A surface that mixes charged and aromatic side chains poses a problem of exchange: a binder must replace the water it strips from polar groups while fitting the nonpolar groups between them. The site considered here, on the energy transducer TonB from Methylococcaceae, spreads such a mixture over a helix, a strand and neighbouring loops. The binder is a nanobody of 121 residues.

Target sequence: MSRVEPRYPFRAAARGIEGWVEIDITVSPAGTVSDARVVDASPEGIFDRAALEAIRQWRFKPAFRDGRAVEQQATQIVRFRLKKRR

Starting nanobody: QVQLQESGGGLVQAGGSLRLSCAASGRTFSITIMGWFRQAPGKEREFVAAIAISGGDTNYADSVKGRFTISRDNAKNTVYLQMNSLKPEDTAVYYCAALTPEEGGTFYLYWGQGTQVTVSS

All structures and binding outcomes here come from computation, not experiment. Numbering is sequential along each chain and follows no antibody convention. Every substitution is in the nanobody, and each candidate is compared with the parent, the best design up to that point.

The first candidate carries Y108Q in CDR3. The starting design cannot be placed reliably on TonB, so Tyr108 has no assignable partner. The candidate ranks far higher and becomes the parent. A defined complex emerges, with Gln108 against the target's Lys83. A slimmer, flexible polar side chain may fit beside this lysine more easily than a ring.

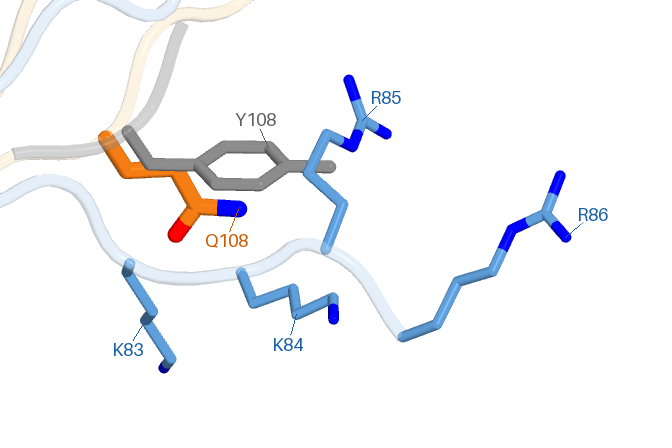
Y108Q near TonB Lys83, Lys84, Arg85 and Arg86, with the old side chain gray, the new one orange and target residues blue. These views use one predicted model apiece and draw its polar contacts as dashes; some don't hold up in repeat predictions, and the text doesn't count them.

L99Y replaces a CDR3 leucine that rests against the target's Tyr8 and Phe10. It scores far below the parent. No dependable binding geometry remains, which suggests that the space by these two rings cannot take a third.

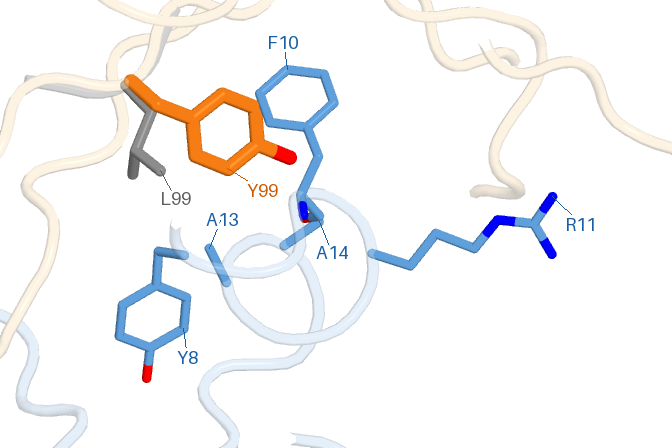
L99Y laid onto the parent's pose, with TonB Tyr8, Phe10, Arg11, Ala13 and Ala14.

In CDR2, A52G removes a methyl group that grazes the target's Arg7. Predicted binding is reduced. Gly52 keeps no lasting contact, although Leu99 now reaches the target's Ala13. The small contact with Arg7 may matter, or glycine may loosen the loop.

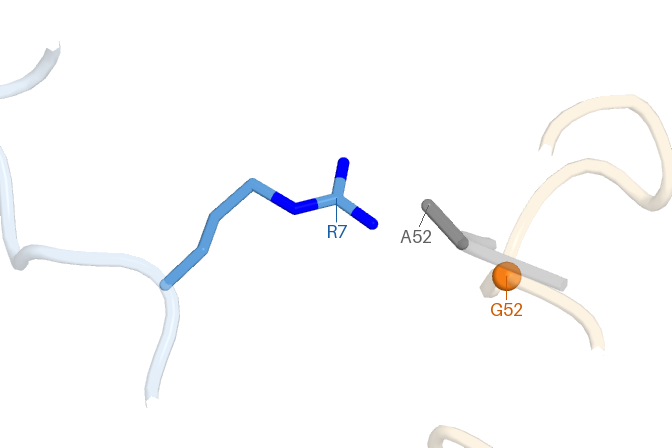
A52G beside TonB Arg7.

I33F/S54L/G104R/T106K alters all three CDRs. In the parent, Ile33 lies against TonB Phe10, Ser54 brushes Arg7, and Arg81 receives both a backbone hydrogen bond from Gly104 and a packing contact from Thr106. The combination is predicted to destabilize the complex severely. The nanobody loses its defined placement. Two new positive charges near Arg81 could be responsible, as could crowding at Phe10, but the effects cannot be separated.

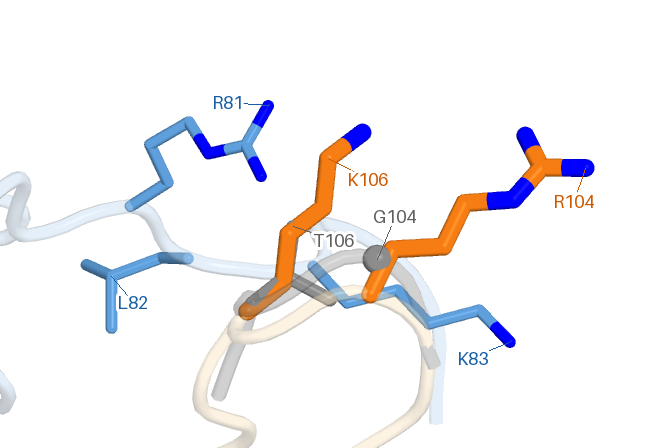
T106K and G104R with TonB Arg81, Leu82 and Lys83.

I53W enlarges a CDR2 residue that has no persistent partner. Predicted binding is essentially unchanged, and the parent is retained. The tryptophan also finds nothing to hold, so its bulk presumably stays outside the interface. Elsewhere, Leu99 gains Ala13 and the nanobody's Asn59 loses a hydrogen bond to the target's Arg11.

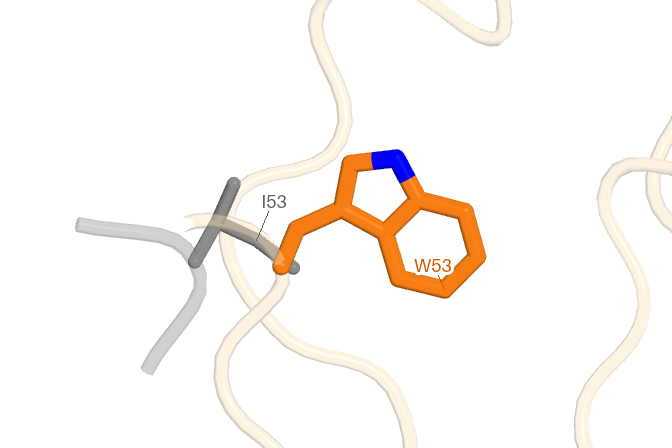
I53W, with no target residue near enough to be drawn.

S54D puts a carboxylate where serine skims Arg7. The candidate ranks level with the parent and is not kept. Asp54 remains at the fringe of the arginine without forming a salt bridge, and the Asn59 bond to Arg11 is lost. Opposite charges apparently gain little from mere proximity.

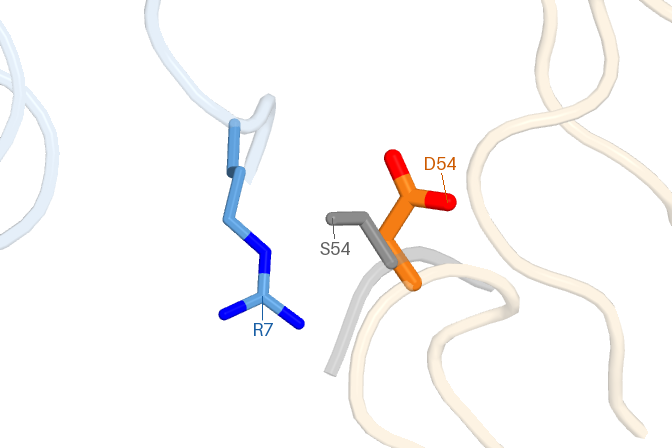
S54D next to TonB Arg7.

I33T/A52I/P101Y/F107Y comes next. Ile33 contacts TonB Phe10, while Ala52 and Pro101 only graze Arg7 and Glu5, respectively. Phe107 lies against Tyr8 and pairs its backbone with those of Arg81 and Lys83. This candidate scores above the parent and replaces it. Thr33 still meets Phe10, Ile52 settles against Arg7, and Tyr101 both leans on Glu5 and hydrogen bonds to it. Tyr107 keeps the phenylalanine's contacts and adds a hydrogen bond to the backbone of Pro6, while Leu99 extends to Ala13. Fuller packing and new polar bonds plausibly contribute, though no one substitution can be credited.

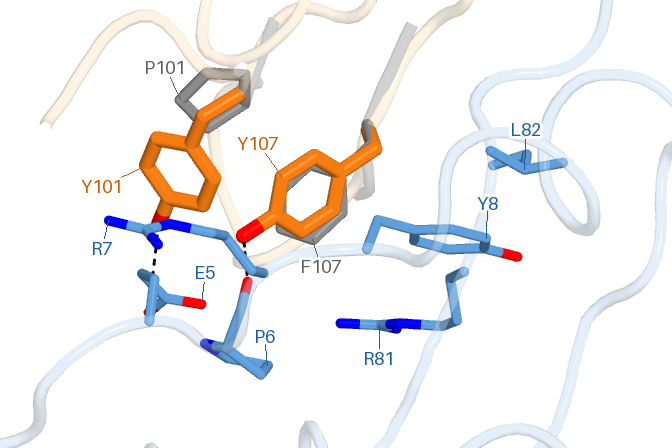
F107Y and P101Y among TonB Glu5, Pro6, Arg7, Tyr8, Arg81 and Leu82.

L99S shortens the leucine that now spans Tyr8, Phe10 and Ala13. It is predicted to be very harmful. The model no longer settles on a complex, probably because a small hydroxyl side chain cannot fill this nonpolar space.

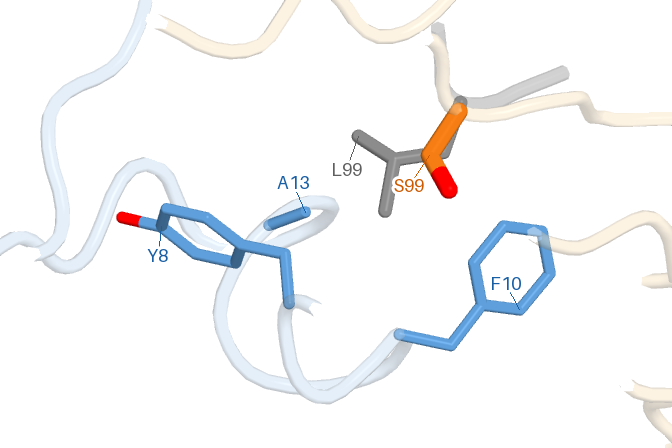
L99S with TonB Tyr8, Phe10 and Ala13.

L99F offers the same three target residues an aromatic ring. The candidate ranks far lower. Again the binding geometry is undefined. Since phenylalanine fares like tyrosine, the likely obstacle is the ring's size and shape, more than the hydroxyl.

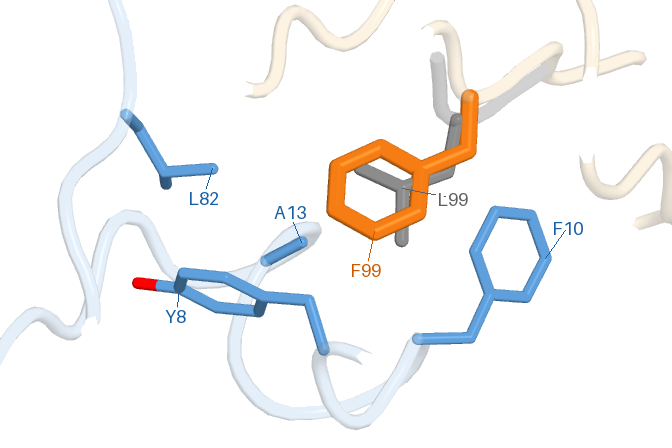
L99F with TonB Tyr8, Phe10, Ala13 and Leu82.

A50L enlarges a CDR2 alanine in contact with Phe10. The substitution is predicted to be harmless but brings no clear gain, so alanine stays. Leu50 also touches the ring, while Leu99 lets go of Ala13. This side of Phe10 seems to have spare room.

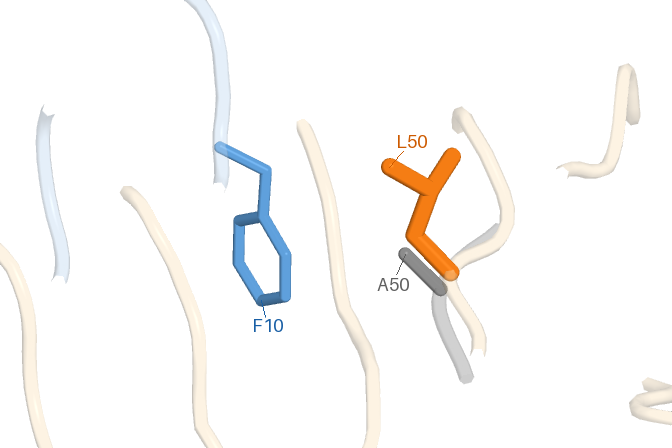
A50L beside TonB Phe10.

S54G deletes the serine side chain at the edge of Arg7. The candidate scores about the same as the parent, which stands. Gly54 has no regular partner. Taken with the aspartate result, this suggests that position 54 contributes little.

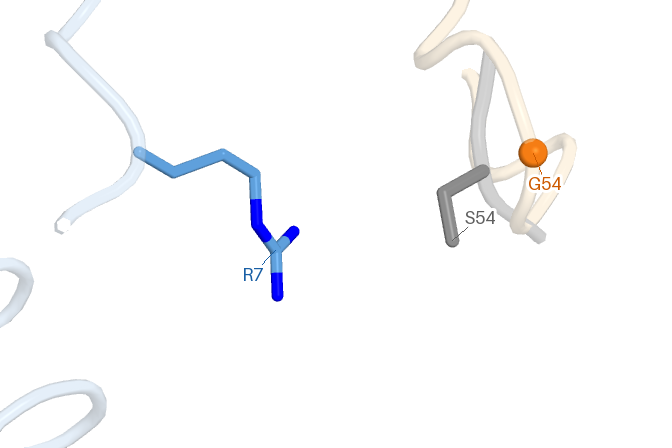
S54G near TonB Arg7.

G104P replaces the CDR3 glycine whose backbone hydrogen bonds to Arg81. Predicted binding is improved, and the candidate becomes the parent. Pro104 gives up that bond and only brushes Glu5, but its neighbours shift: Gly105 gains a backbone hydrogen bond to Glu5, and Glu102 lies against Lys83 in a salt bridge. Tyr101 loses its hydrogen bond to Glu5, and Leu99 its contact with Ala13. Proline restricts backbone rotation and may hold the loop in a more suitable shape.

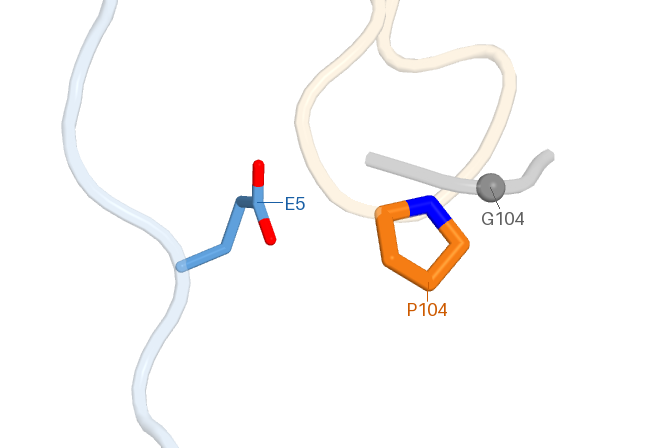
G104P near TonB Glu5.

G105T adds a branched side chain to the adjacent glycine, whose backbone bonds to Glu5 and to the backbone of Arg81. The candidate scores far below the parent. Thr105 loses both bonds and merely skims these residues. Glu102 no longer packs against Lys83, nor Thr106 against Arg81, although Tyr101 recovers its bond to Glu5. The loop probably needs glycine's small size or backbone freedom to approach so closely.

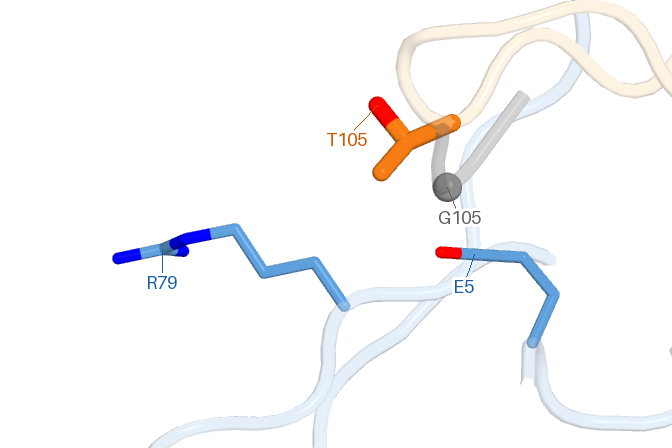
G105T with TonB Glu5 and Arg79.

L99M exchanges the leucine on Tyr8 and Phe10 for an unbranched hydrophobic chain. It ranks lower, though less drastically than the other substitutions here. Met99 keeps both contacts and adds Ala13, while Tyr107 trades packing against Glu5 for a hydrogen bond to it. The contacts do not explain the decline; methionine's flexibility may cost more on binding than leucine's compact shape.

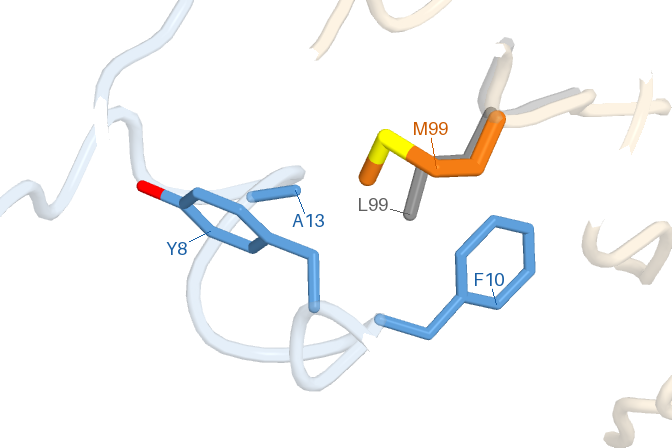
L99M with TonB Tyr8, Phe10 and Ala13.

G35L fills out a CDR1 glycine that lightly touches Phe10. It is predicted to destabilize the complex strongly. Leu35 and Asn59 now meet the ring, but the nanobody's Phe37 and Ala97 lose it, and the Glu102 salt bridge to Lys83 breaks. The leucine appears to take space that Phe10 itself occupied.

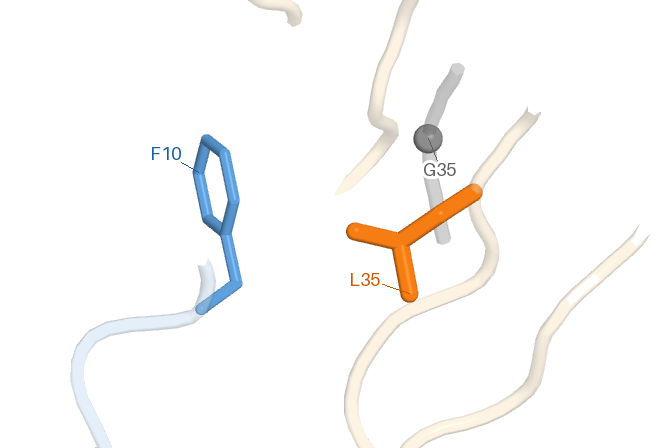
G35L against TonB Phe10.

G35E places an acidic side chain at the same point near Phe10. Predicted binding is greatly reduced. Glu35 presses against the ring, and Tyr107 loses its packing against Glu5. Burying a carboxylate is probably costly, but the leucine result suggests that bulk is also a problem.

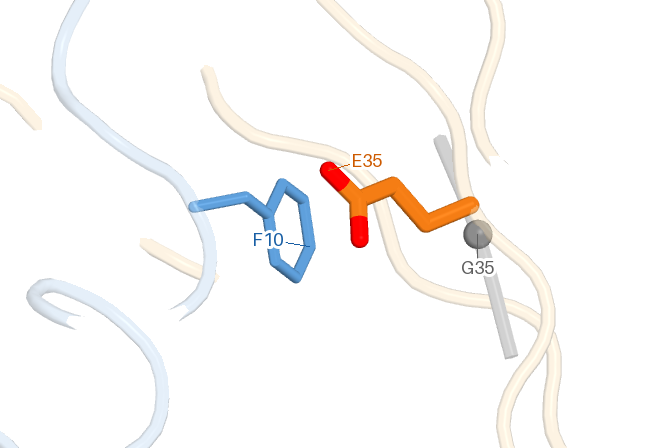
G35E against TonB Phe10.

Y101R/E103D/G105S/Y107M reworks CDR3. In the parent, Tyr101 rests on Glu5, Glu103 grazes it, and Gly105 bonds to Glu5 and Arg81. Tyr107 touches Glu5 and Tyr8 and bonds to the backbones of Pro6, Arg81 and Lys83. The set is predicted to be harmful. Arg101 forms a salt bridge with Glu5, but Asp103 has no steady partner and Ser105 loses both of glycine's bonds. Met107 keeps Tyr8 and the backbone pairing while giving up Glu5 and Pro6. Elsewhere, Thr106 gains Leu82, and Leu99 picks up Ala13 as the nanobody's Leu109 loses it. The lost hydrogen bonds may outweigh the new ion pair, although no single substitution can be blamed.

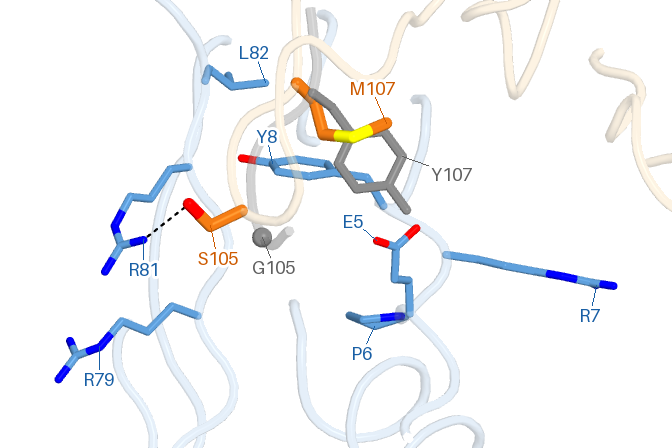
Y107M and G105S among TonB Glu5, Pro6, Arg7, Tyr8, Arg79, Arg81 and Leu82.

E103N neutralizes the glutamate that grazes the target's Glu5. Predicted binding hardly changes, and the parent remains. Asn103 makes the same marginal contact, and Leu99 regains Ala13. Any repulsion between the two glutamates seems to be weak.

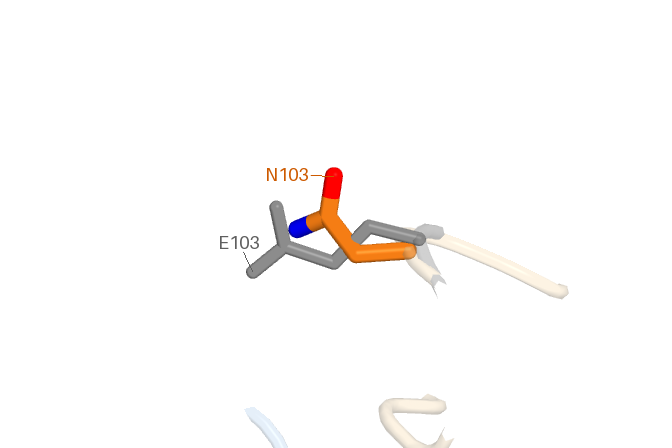
E103N, with no target residue within drawing range.

E102I replaces the glutamate that lies against Lys83 and forms a salt bridge with it. The candidate ranks higher and is carried forward. Ile102 makes no lasting target contact, Thr106 loses a contact with Lys83, and Leu99 reaches Ala13. These changes do not account for the gain. The ion pair may have been worth little in water, or isoleucine may favor a useful loop conformation.

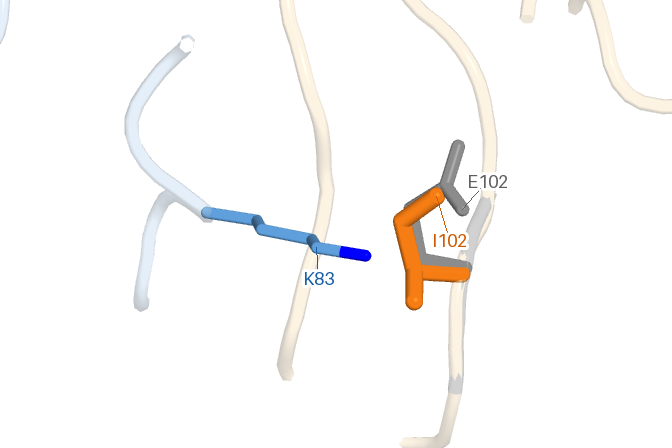
E102I near TonB Lys83.

This candidate is the best overall. It combines I33T/A52I/P101Y/E102I/G104P/F107Y/Y108Q, ranks far above the starting design and has a confidently modelled interface.

Final nanobody: QVQLQESGGGLVQAGGSLRLSCAASGRTFSITTMGWFRQAPGKEREFVAAIIISGGDTNYADSVKGRFTISRDNAKNTVYLQMNSLKPEDTAVYYCAALTYIEPGTYQLYWGQGTQVTVSS

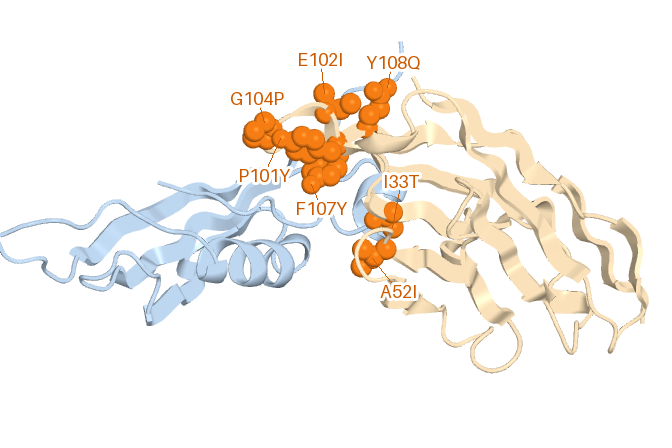
The final complex, with TonB pale blue, the nanobody pale orange and side chains that differ from the start as orange spheres.

The predictions favor a binder that encloses TonB Phe10 without crowding it. The nanobody's Thr33, Phe37, Phe47, Ala50, Ala97, Leu99 and Leu109 surround the ring, while Phe37, Leu109 and Trp111 cover Ala14. Glycine is preferred at position 35, where leucine and glutamate both rank far lower. Position 99 calls for leucine over methionine, and far over serine or an aromatic ring.

The predictions also favor a CDR3 that pairs its backbone with TonB Arg81 and Lys83. The preferred loop has proline at 104, glycine at 105 for close backbone bonding, and glutamine rather than tyrosine at 108. Tyr101 against Glu5, Tyr107 reaching Pro6 and Tyr8, and Ile52 against Arg7 complete the interface, though their support comes from a combined substitution. Positions 50, 53, 54 and 103 tolerate the single changes tried. Salt bridges are a poor guide to predicted binding here, and isoleucine is favored at 102 even at the cost of one. The main things to avoid are bulk in the space for Phe10 and any change that breaks the backbone bonds of Gly105.